# Side-chain replacements in a minibinder against ribonuclease VapC

The target is ribonuclease VapC from Planctomycetales.

Target sequence: MHPRTLLDTDVLSGLMKRNQTALNRARKYLSIHQSFTISLMTRFELMRGLQVKQASAQLAAFAVFCNNNVVLPLNDNVIVRAAEIYADLYRRGALIPDADILIAATAIENDLVLATNNVDDFARIADLQIDNWLTSS

Starting binder sequence: SDDRARALLESQRERVRDALDLLVGVDDDDEEGLRLMLEYLEARAAGDPEEYARAFERIREYRRRRR

Computed backbone of the complex, before any changes:
């Protein structure tokens, strides 16, 4: 079964680097689903890295990718959920970066599994289902 | 009517696959590829679906020639 899934930045970077496990997962995903889904936070993170490298063709290809896929906004319910996640992690001494909290909140509020290689950090968040597209297991 | 909807969904899925393959295969020293992608992005920003569909098809044709 391939549930609706939000791709985080490291999975998308892995695809760009031709990680074969990620590519196989992506192609299987599209056999069932119409498009990929990323967060606006992931769009920002990938764009900033490509801007630093001055990777004009990769920036253009990524823009084409975003225009043909779903990019979910940081709307109010995502922000409210992100603040709740932050406070819970803070009280437990288990904070992760703000960007990761926003990505997790996007996945939770849109009923998506999060595809990430950063399983240990995201596993700290209740109600978040995680899958790793960069490894077999 | 259902056949038309199915064809549109299949066309969308094809565009998604092509956009992924473009992203995976892009080289920063590919000047023609970059130009074609910029033409698509400009047509997309102008909001004319026929224009950006044709621009995307030019990208697909270009990639086929390089295969």
């Amino acid at each position: 079964m391939h549930p609706r899934t939000l791709l985080d930045t490291d999975v998308l970077s892995g695809l760009m680097k031709r990680n074969q496990t990620a590519l196989n997962r992506a192609r299987k995903y599209l056999s069932i689903h119409q498009s990929f889904t990323i967060s606006l936070m992931t769009r920002f993170e990938l764009m900033r890295g490509l801007q630093v490298k001055q990777a004009s063709a990769q920036l253009a290809a990524f823009a084409v990718f975003c225009n043909n896929n779903v990019v979910l906004p940081l709307n109010d319910n995502v922000i409210v959920r992100a603040a709740e996640i932050y406070a819970d992690l803070y009280r437990r001494g288990a904070l992760i970066p703000d960007a990761d909290i926003l990505i997790a909140a996007t996945a939770i509020e849109n009923d998506l599994v999060l595809a990430t290689n950063n399983v240990d950090d995201f596993a700290r968040i209740a109600d978040l289902q995680i899958d790793n597209w960069l490894t077999s297991s | 009517s259902d056949d038309r909807a199915r064809a549109l969904l299949e066309s969308q899925r094809e565009r998604v696959r092509d956009a992924l393959d473009l992203l995976v295969g892009v080289d920063d020293d590919d000047e023609e590829g970059l130009r074609l992608m910029l033409e698509y992005l400009e047509a997309r920003a102008a909001g004319d679906p026929e224009e950006y569909a044709r621009a995307f098809e030019r990208i697909r044709e270009y990639r086929r020639r390089r295969r």

All structures and effects on binding described here are computed, and none has been tested experimentally.

## 1. Leu22Arg + Val24Ala

Leu22Arg + Val24Ala is predicted to be severely damaging relative to the starting design, the current lead. In the binder's first helix, Leu22 rests on target Val64, while Val24 touches target Arg18 and hydrogen-bonds to it through its own backbone. The mutant cannot be placed reliably on the target, so its contacts offer no explanation.

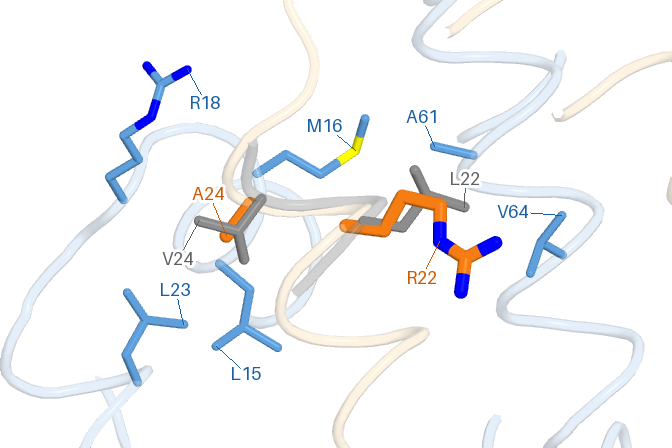
Leu22Arg + Val24Ala near target Arg18, Leu23 and Val64, with old side chains gray, new ones orange and target residues blue. Each close-up shows one of several predicted models, with close polar atoms joined by dashes; a bond that most other predictions lack is treated as absent in the text.

## 2. Val16Ile + Phe56Met

Val16Ile + Phe56Met ranks far worse. In the first helix, Ile16 keeps valine's contacts with target Leu30 and Ser35 but loses Phe36, and binder Arg13 loses its hydrogen bond to Leu30. In the third helix, Met56 gives up the ring's contact with target Val64. Either replacement could be responsible.

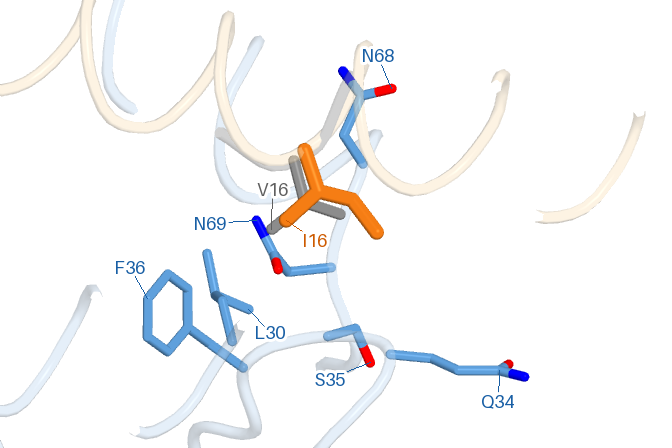
Val16Ile beside target Leu30, Ser35 and Phe36.

## 3. Tyr40Ser

Tyr40Ser is predicted to be damaging. From the binder's second helix, tyrosine lies against target Val64 and Asn67 and hydrogen-bonds to Asn68, whereas serine only grazes Val64. Its hydroxyl presumably lacks the reach, and new contacts along the first helix do not compensate.

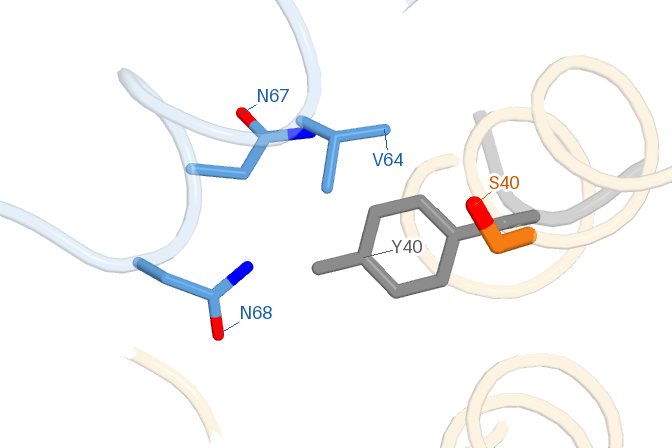
Tyr40Ser facing target Val64, Asn67 and Asn68.

## 4. Leu41Arg

With Leu41Arg, the design ranks far worse. Leu41, in the second helix, covers target Ala60, Ala63 and Val64, while arginine merely brushes Ala63. This nonpolar patch probably offers a charged group little in return for shedding its water.

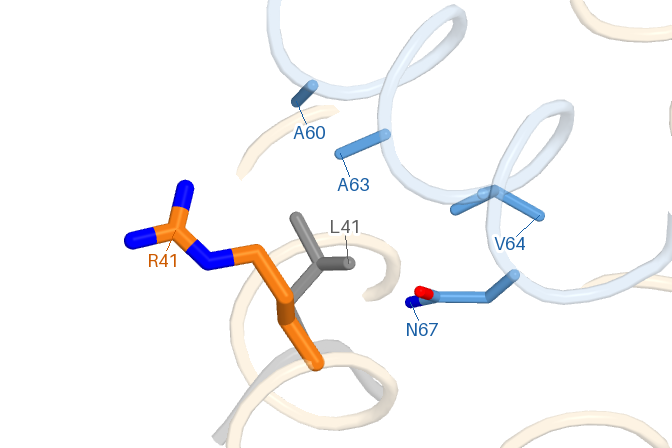
Leu41Arg opposite target Ala60, Ala63 and Val64.

## 5. Arg17Asp + Leu38Arg

The mutant Arg17Asp + Leu38Arg ranks worse. Both original residues are peripheral, with Arg17 skimming target Leu30 and Leu38 skimming target Ala60. Asp17 gains a salt bridge to target Arg27, and Arg38 just reaches target Ser56. However, the binder shifts, exchanging several first-helix contacts and breaking the bond from its Arg13 to target Leu30. That rearrangement may cost more than the salt bridge returns.

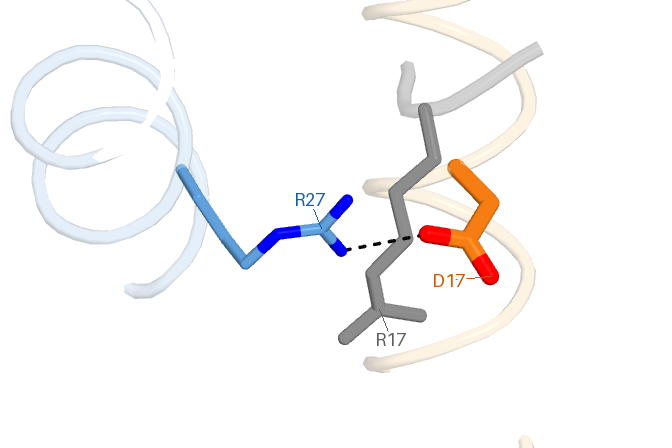
Arg17Asp near target Arg27, with the old binder superposed on the new pose.

## 6. Val16Arg + Met37His

For Val16Arg + Met37His, the predicted damage is large. Arg16 keeps target Leu30 but loses Ser35 and Phe36, and binder Leu9 and Arg13 each lose a contact too. In the second helix, His37 retains methionine's contacts with target Ala60, Ala61 and Val64, but not Ala57. Both replacements bring polar groups onto largely nonpolar surface, a plausible shared liability.

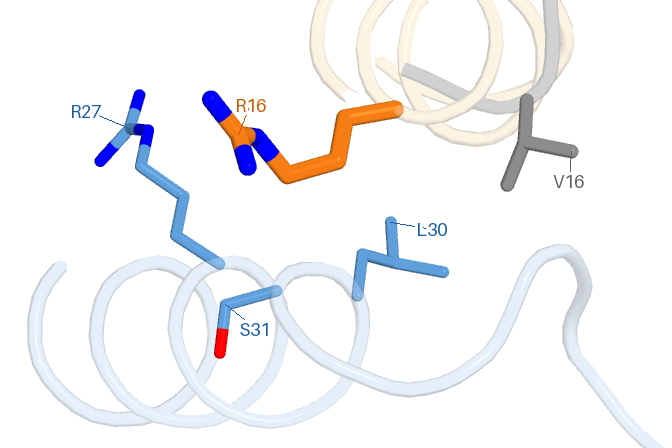
Val16Arg near target Arg27, Leu30 and Ser31, with the old binder overlaid on the new pose.

## 7. Arg13Asn

Arg13Asn ranks far worse than the current lead. Arg13 extends from the first helix to hydrogen-bond with the backbone of target Leu30 and His33, where a helix ends. Asparagine, apparently too short for this, only grazes target Gln34. Binder Leu9 also leaves Gln34, and binder Asp28 loses its packing against target Ala55.

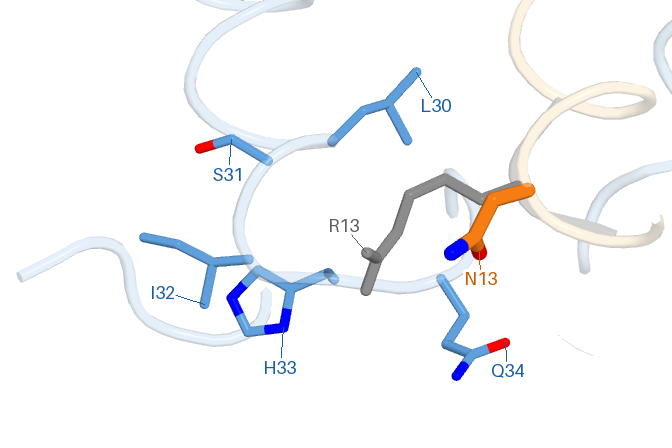
Arg13Asn beside target Leu30, His33 and Gln34.

## 8. Asp28Asn + Leu38Phe

Asp28Asn + Leu38Phe is predicted to be tolerated, ranking about level with the current lead, and is not carried forward. Asp28, in the loop after the first helix, touches target Ala55 and hydrogen-bonds to the backbone of Ala57 and Gln58. Asparagine loses the Ala57 bond but engages both backbone and side chain of Gln58, suggesting that a charge is not essential here. Phe38 makes no lasting contact, where leucine had very little.

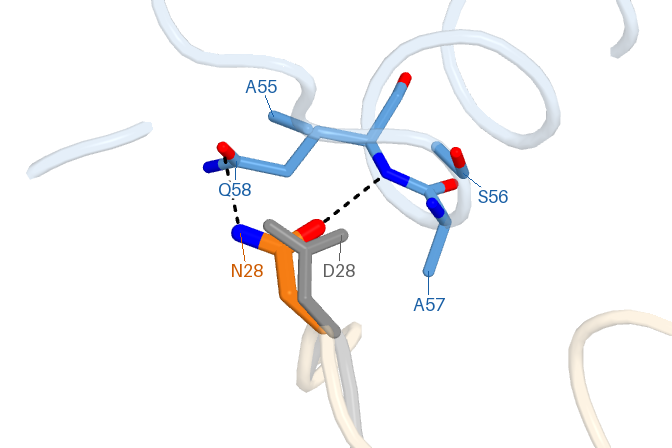
Asp28Asn alongside target Ala55 through Gln58.

## 9. Arg13Asp

The single replacement Arg13Asp ranks worse. Aspartate cannot donate arginine's hydrogen bonds to the target backbone and finds no stable partner. Binder Leu9 and Val16 lose contacts along target Gln34 to Phe36. Binder Arg15 takes over a bond to target Leu30, which may be why the penalty is milder than with asparagine.

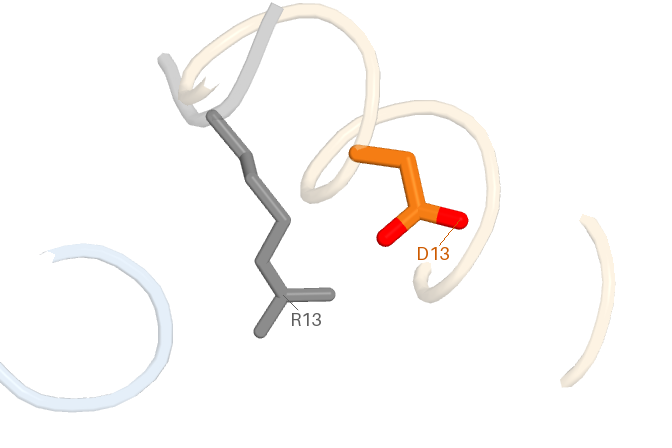
Arg13Asp, with the old binder superposed on the new pose and no target residue near enough to show.

## 10. Asp28Lys + Tyr40Phe

Together, Asp28Lys + Tyr40Phe are predicted to be highly damaging. No dependable pose emerges, leaving only chemistry to reason from. Lysine cannot accept the hydrogen bonds that aspartate takes from target Ala57 and Gln58, and phenylalanine lacks the hydroxyl that meets target Asn68.

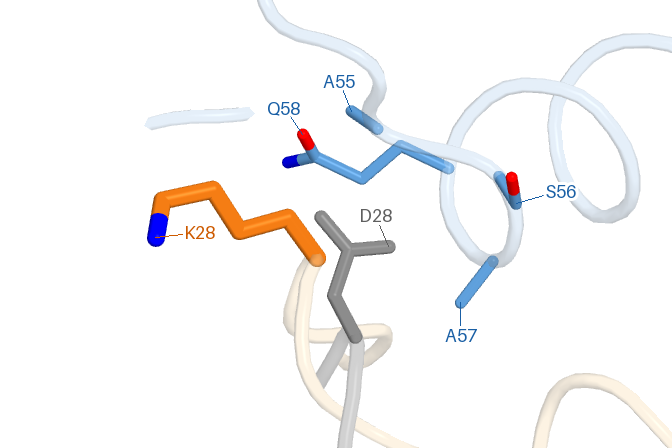
Asp28Lys with target Ala55, Ser56, Ala57 and Gln58.

## 11. Leu23Met + Leu41Phe

Leu23Met + Leu41Phe ranks far worse. Leu23, in the first helix, nestles among target Met16, Ala61, Phe62 and Phe65, and methionine loses Ala61. Phe41 keeps target Ala63 and Val64 but trades Ala60 for Asn67, to which binder Tyr40 and Arg44 gain hydrogen bonds. Both replacements remain hydrophobic, so shape probably matters at one or both sites.

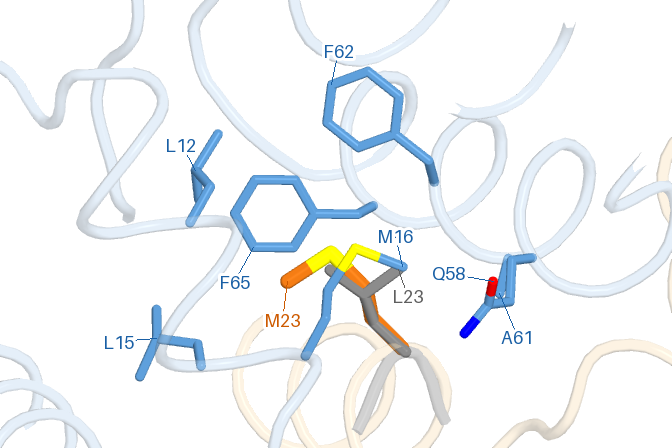
Leu23Met among target Met16, Ala61, Phe62 and Phe65.

## 12. Asp28Glu

Asp28Glu is predicted to be advantageous, and this mutant becomes the current lead. Glutamate preserves aspartate's contacts, adds a hydrogen bond to the backbone of target Ser56, and packs against Ala57. Ser56 to Gln58 begin a target helix, where backbone NH groups are exposed. The extra methylene seems to let the carboxylate cap that helix more completely.

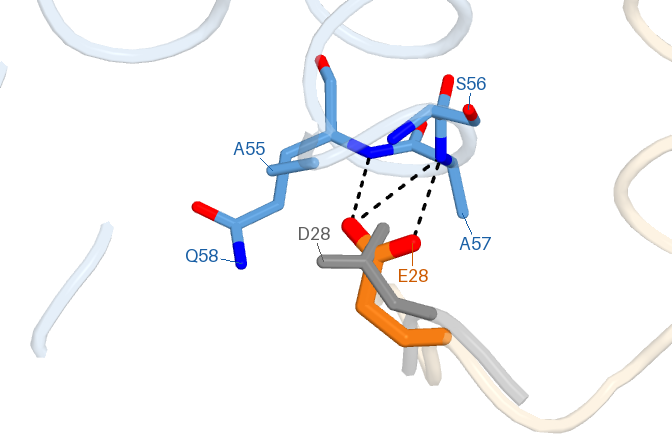
Asp28Glu next to target Ala55 through Gln58.

## 13. Arg13Met + Tyr40Trp

Against the new lead, Arg13Met + Tyr40Trp ranks far worse. Met13 loses the backbone bonds to target Leu30 and His33 and makes no steady contact. Trp40 still lies on target Val64 and Asn67 but lacks the bond to Asn68. Binder Arg44 also loses its bond to Asn67, and binder Phe56 leaves Val64, perhaps displaced by the larger ring.

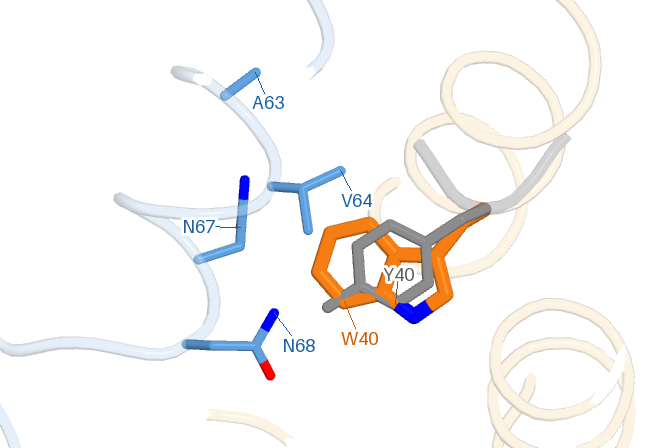
Tyr40Trp facing target Val64, Asn67 and Asn68.

## 14. Glu28Lys + Tyr40Leu

Glu28Lys + Tyr40Leu is predicted to be damaging. Lys28 still touches target Ala55 but makes none of the capping bonds, and Leu40 keeps target Val64 without reaching Asn67 or Asn68. Each site loses a polar anchor, so both may contribute.

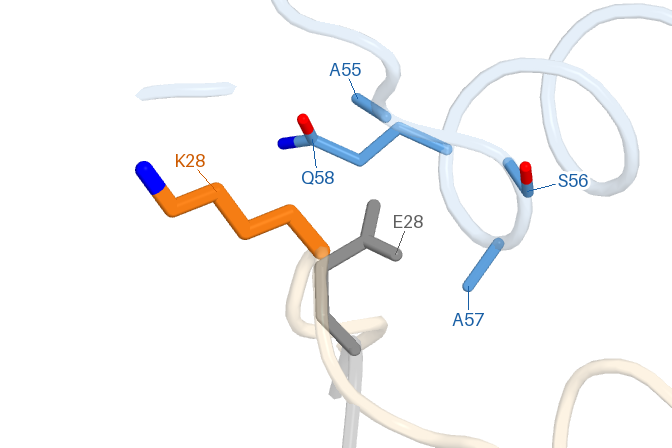
Glu28Lys beside target Ala55 through Gln58.

## 15. Val16Ala + Gly33Leu

Val16Ala + Gly33Leu ranks better, and both replacements join Glu28 in the current lead. Ala16 keeps target Leu30 and Ser35 while giving up Phe36. Nearby, binder Gln12 gains packing on target Gln34 and a hydrogen bond to the backbone of Asn68, which binder Arg15 now touches too. Leu33, like the glycine before it, has no persistent target contact. Alanine may let the first helix settle more snugly, and leucine may stabilize the second, but their effects cannot be separated.

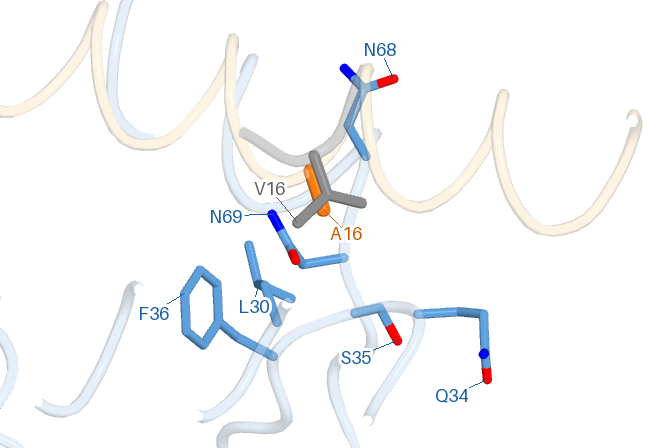
Val16Ala near target Leu30, Ser35, Phe36 and Asn68.

## 16. Val24Ile + Tyr40Leu

Adding Val24Ile + Tyr40Leu makes the design rank worse. Ile24 keeps target Arg18 and also reaches target Leu23. Leu40 again loses target Asn67 and Asn68, and binder Met37 comes off target Val64. Binder Tyr52 picks up a bond to Asn68, but the gains apparently fall short of the losses.

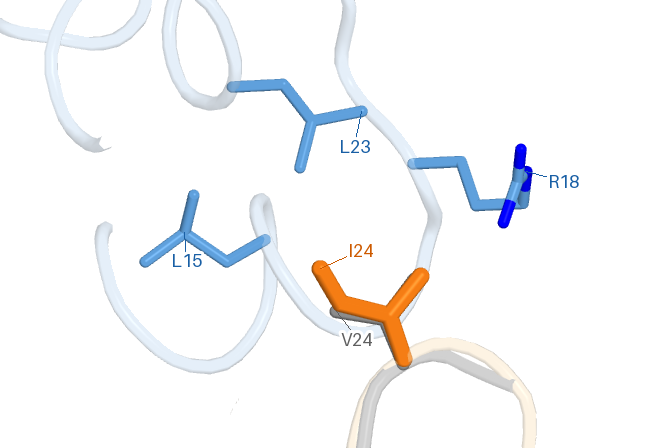
Val24Ile with target Leu15, Arg18 and Leu23.

## 17. Arg13Ser + Glu28Met

Arg13Ser + Glu28Met is predicted to be damaging. Ser13 retains a bond to the backbone of target Leu30 and loses the one to His33, gaining packing and a main-chain hydrogen bond with Gln34. Met28 touches target Ala55 and Gln58 but leaves the helix uncapped, a likely cost that this pairing does not isolate.

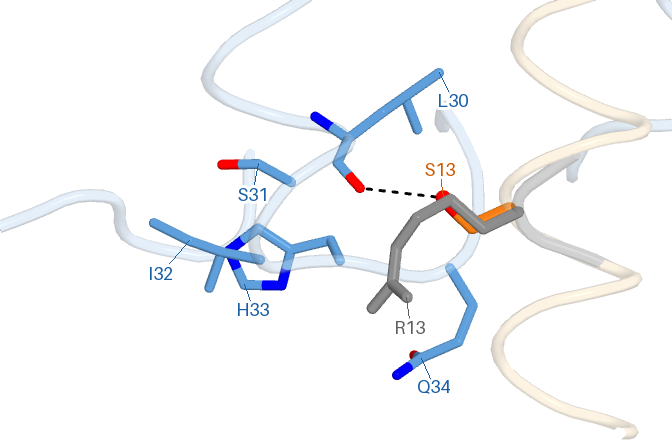
Arg13Ser beside target Leu30, His33 and Gln34.

## What this target wants from a binder

The best design overall carries Val16Ala + Asp28Glu + Gly33Leu. It ranks far better than the start, and its interface is predicted with confidence.

Final binder sequence: SDDRARALLESQRERARDALDLLVGVDEDDEELLRLMLEYLEARAAGDPEEYARAFERIREYRRRRR

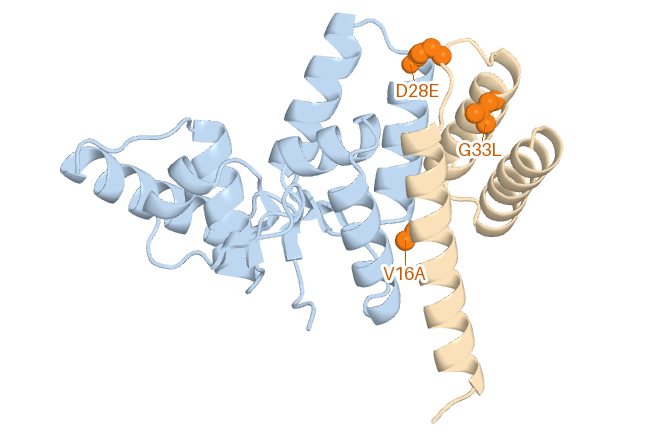
The final complex, with the target pale blue, the binder pale orange and the side chains from Val16Ala + Asp28Glu + Gly33Leu as orange spheres.

The predictions favor a closely fitted nonpolar center. Binder Leu23 sits among target Met16, Ala61, Phe62 and Phe65, while binder Leu22, Met37, Leu41 and Phe56 gather around target Val64. Arginine at binder position 41 is strongly disfavored on its own, whereas the evidence for the other central positions comes from paired replacements.

Around that center, they favor side chains long enough to make specific hydrogen bonds: arginine at 13 for the backbone of target Leu30 and His33, glutamate at 28 for the helix beginning at target Ser56, and tyrosine at 40 for both packing and a bond to target Asn68. Alanine at 16 is favored in combination with leucine at 33.

The models argue against larger residues at 16, although these appear only in pairs, and against lysine or methionine at 28, with the same caveat. They also discourage replacing Arg13 or Tyr40, or putting charge into the nonpolar center.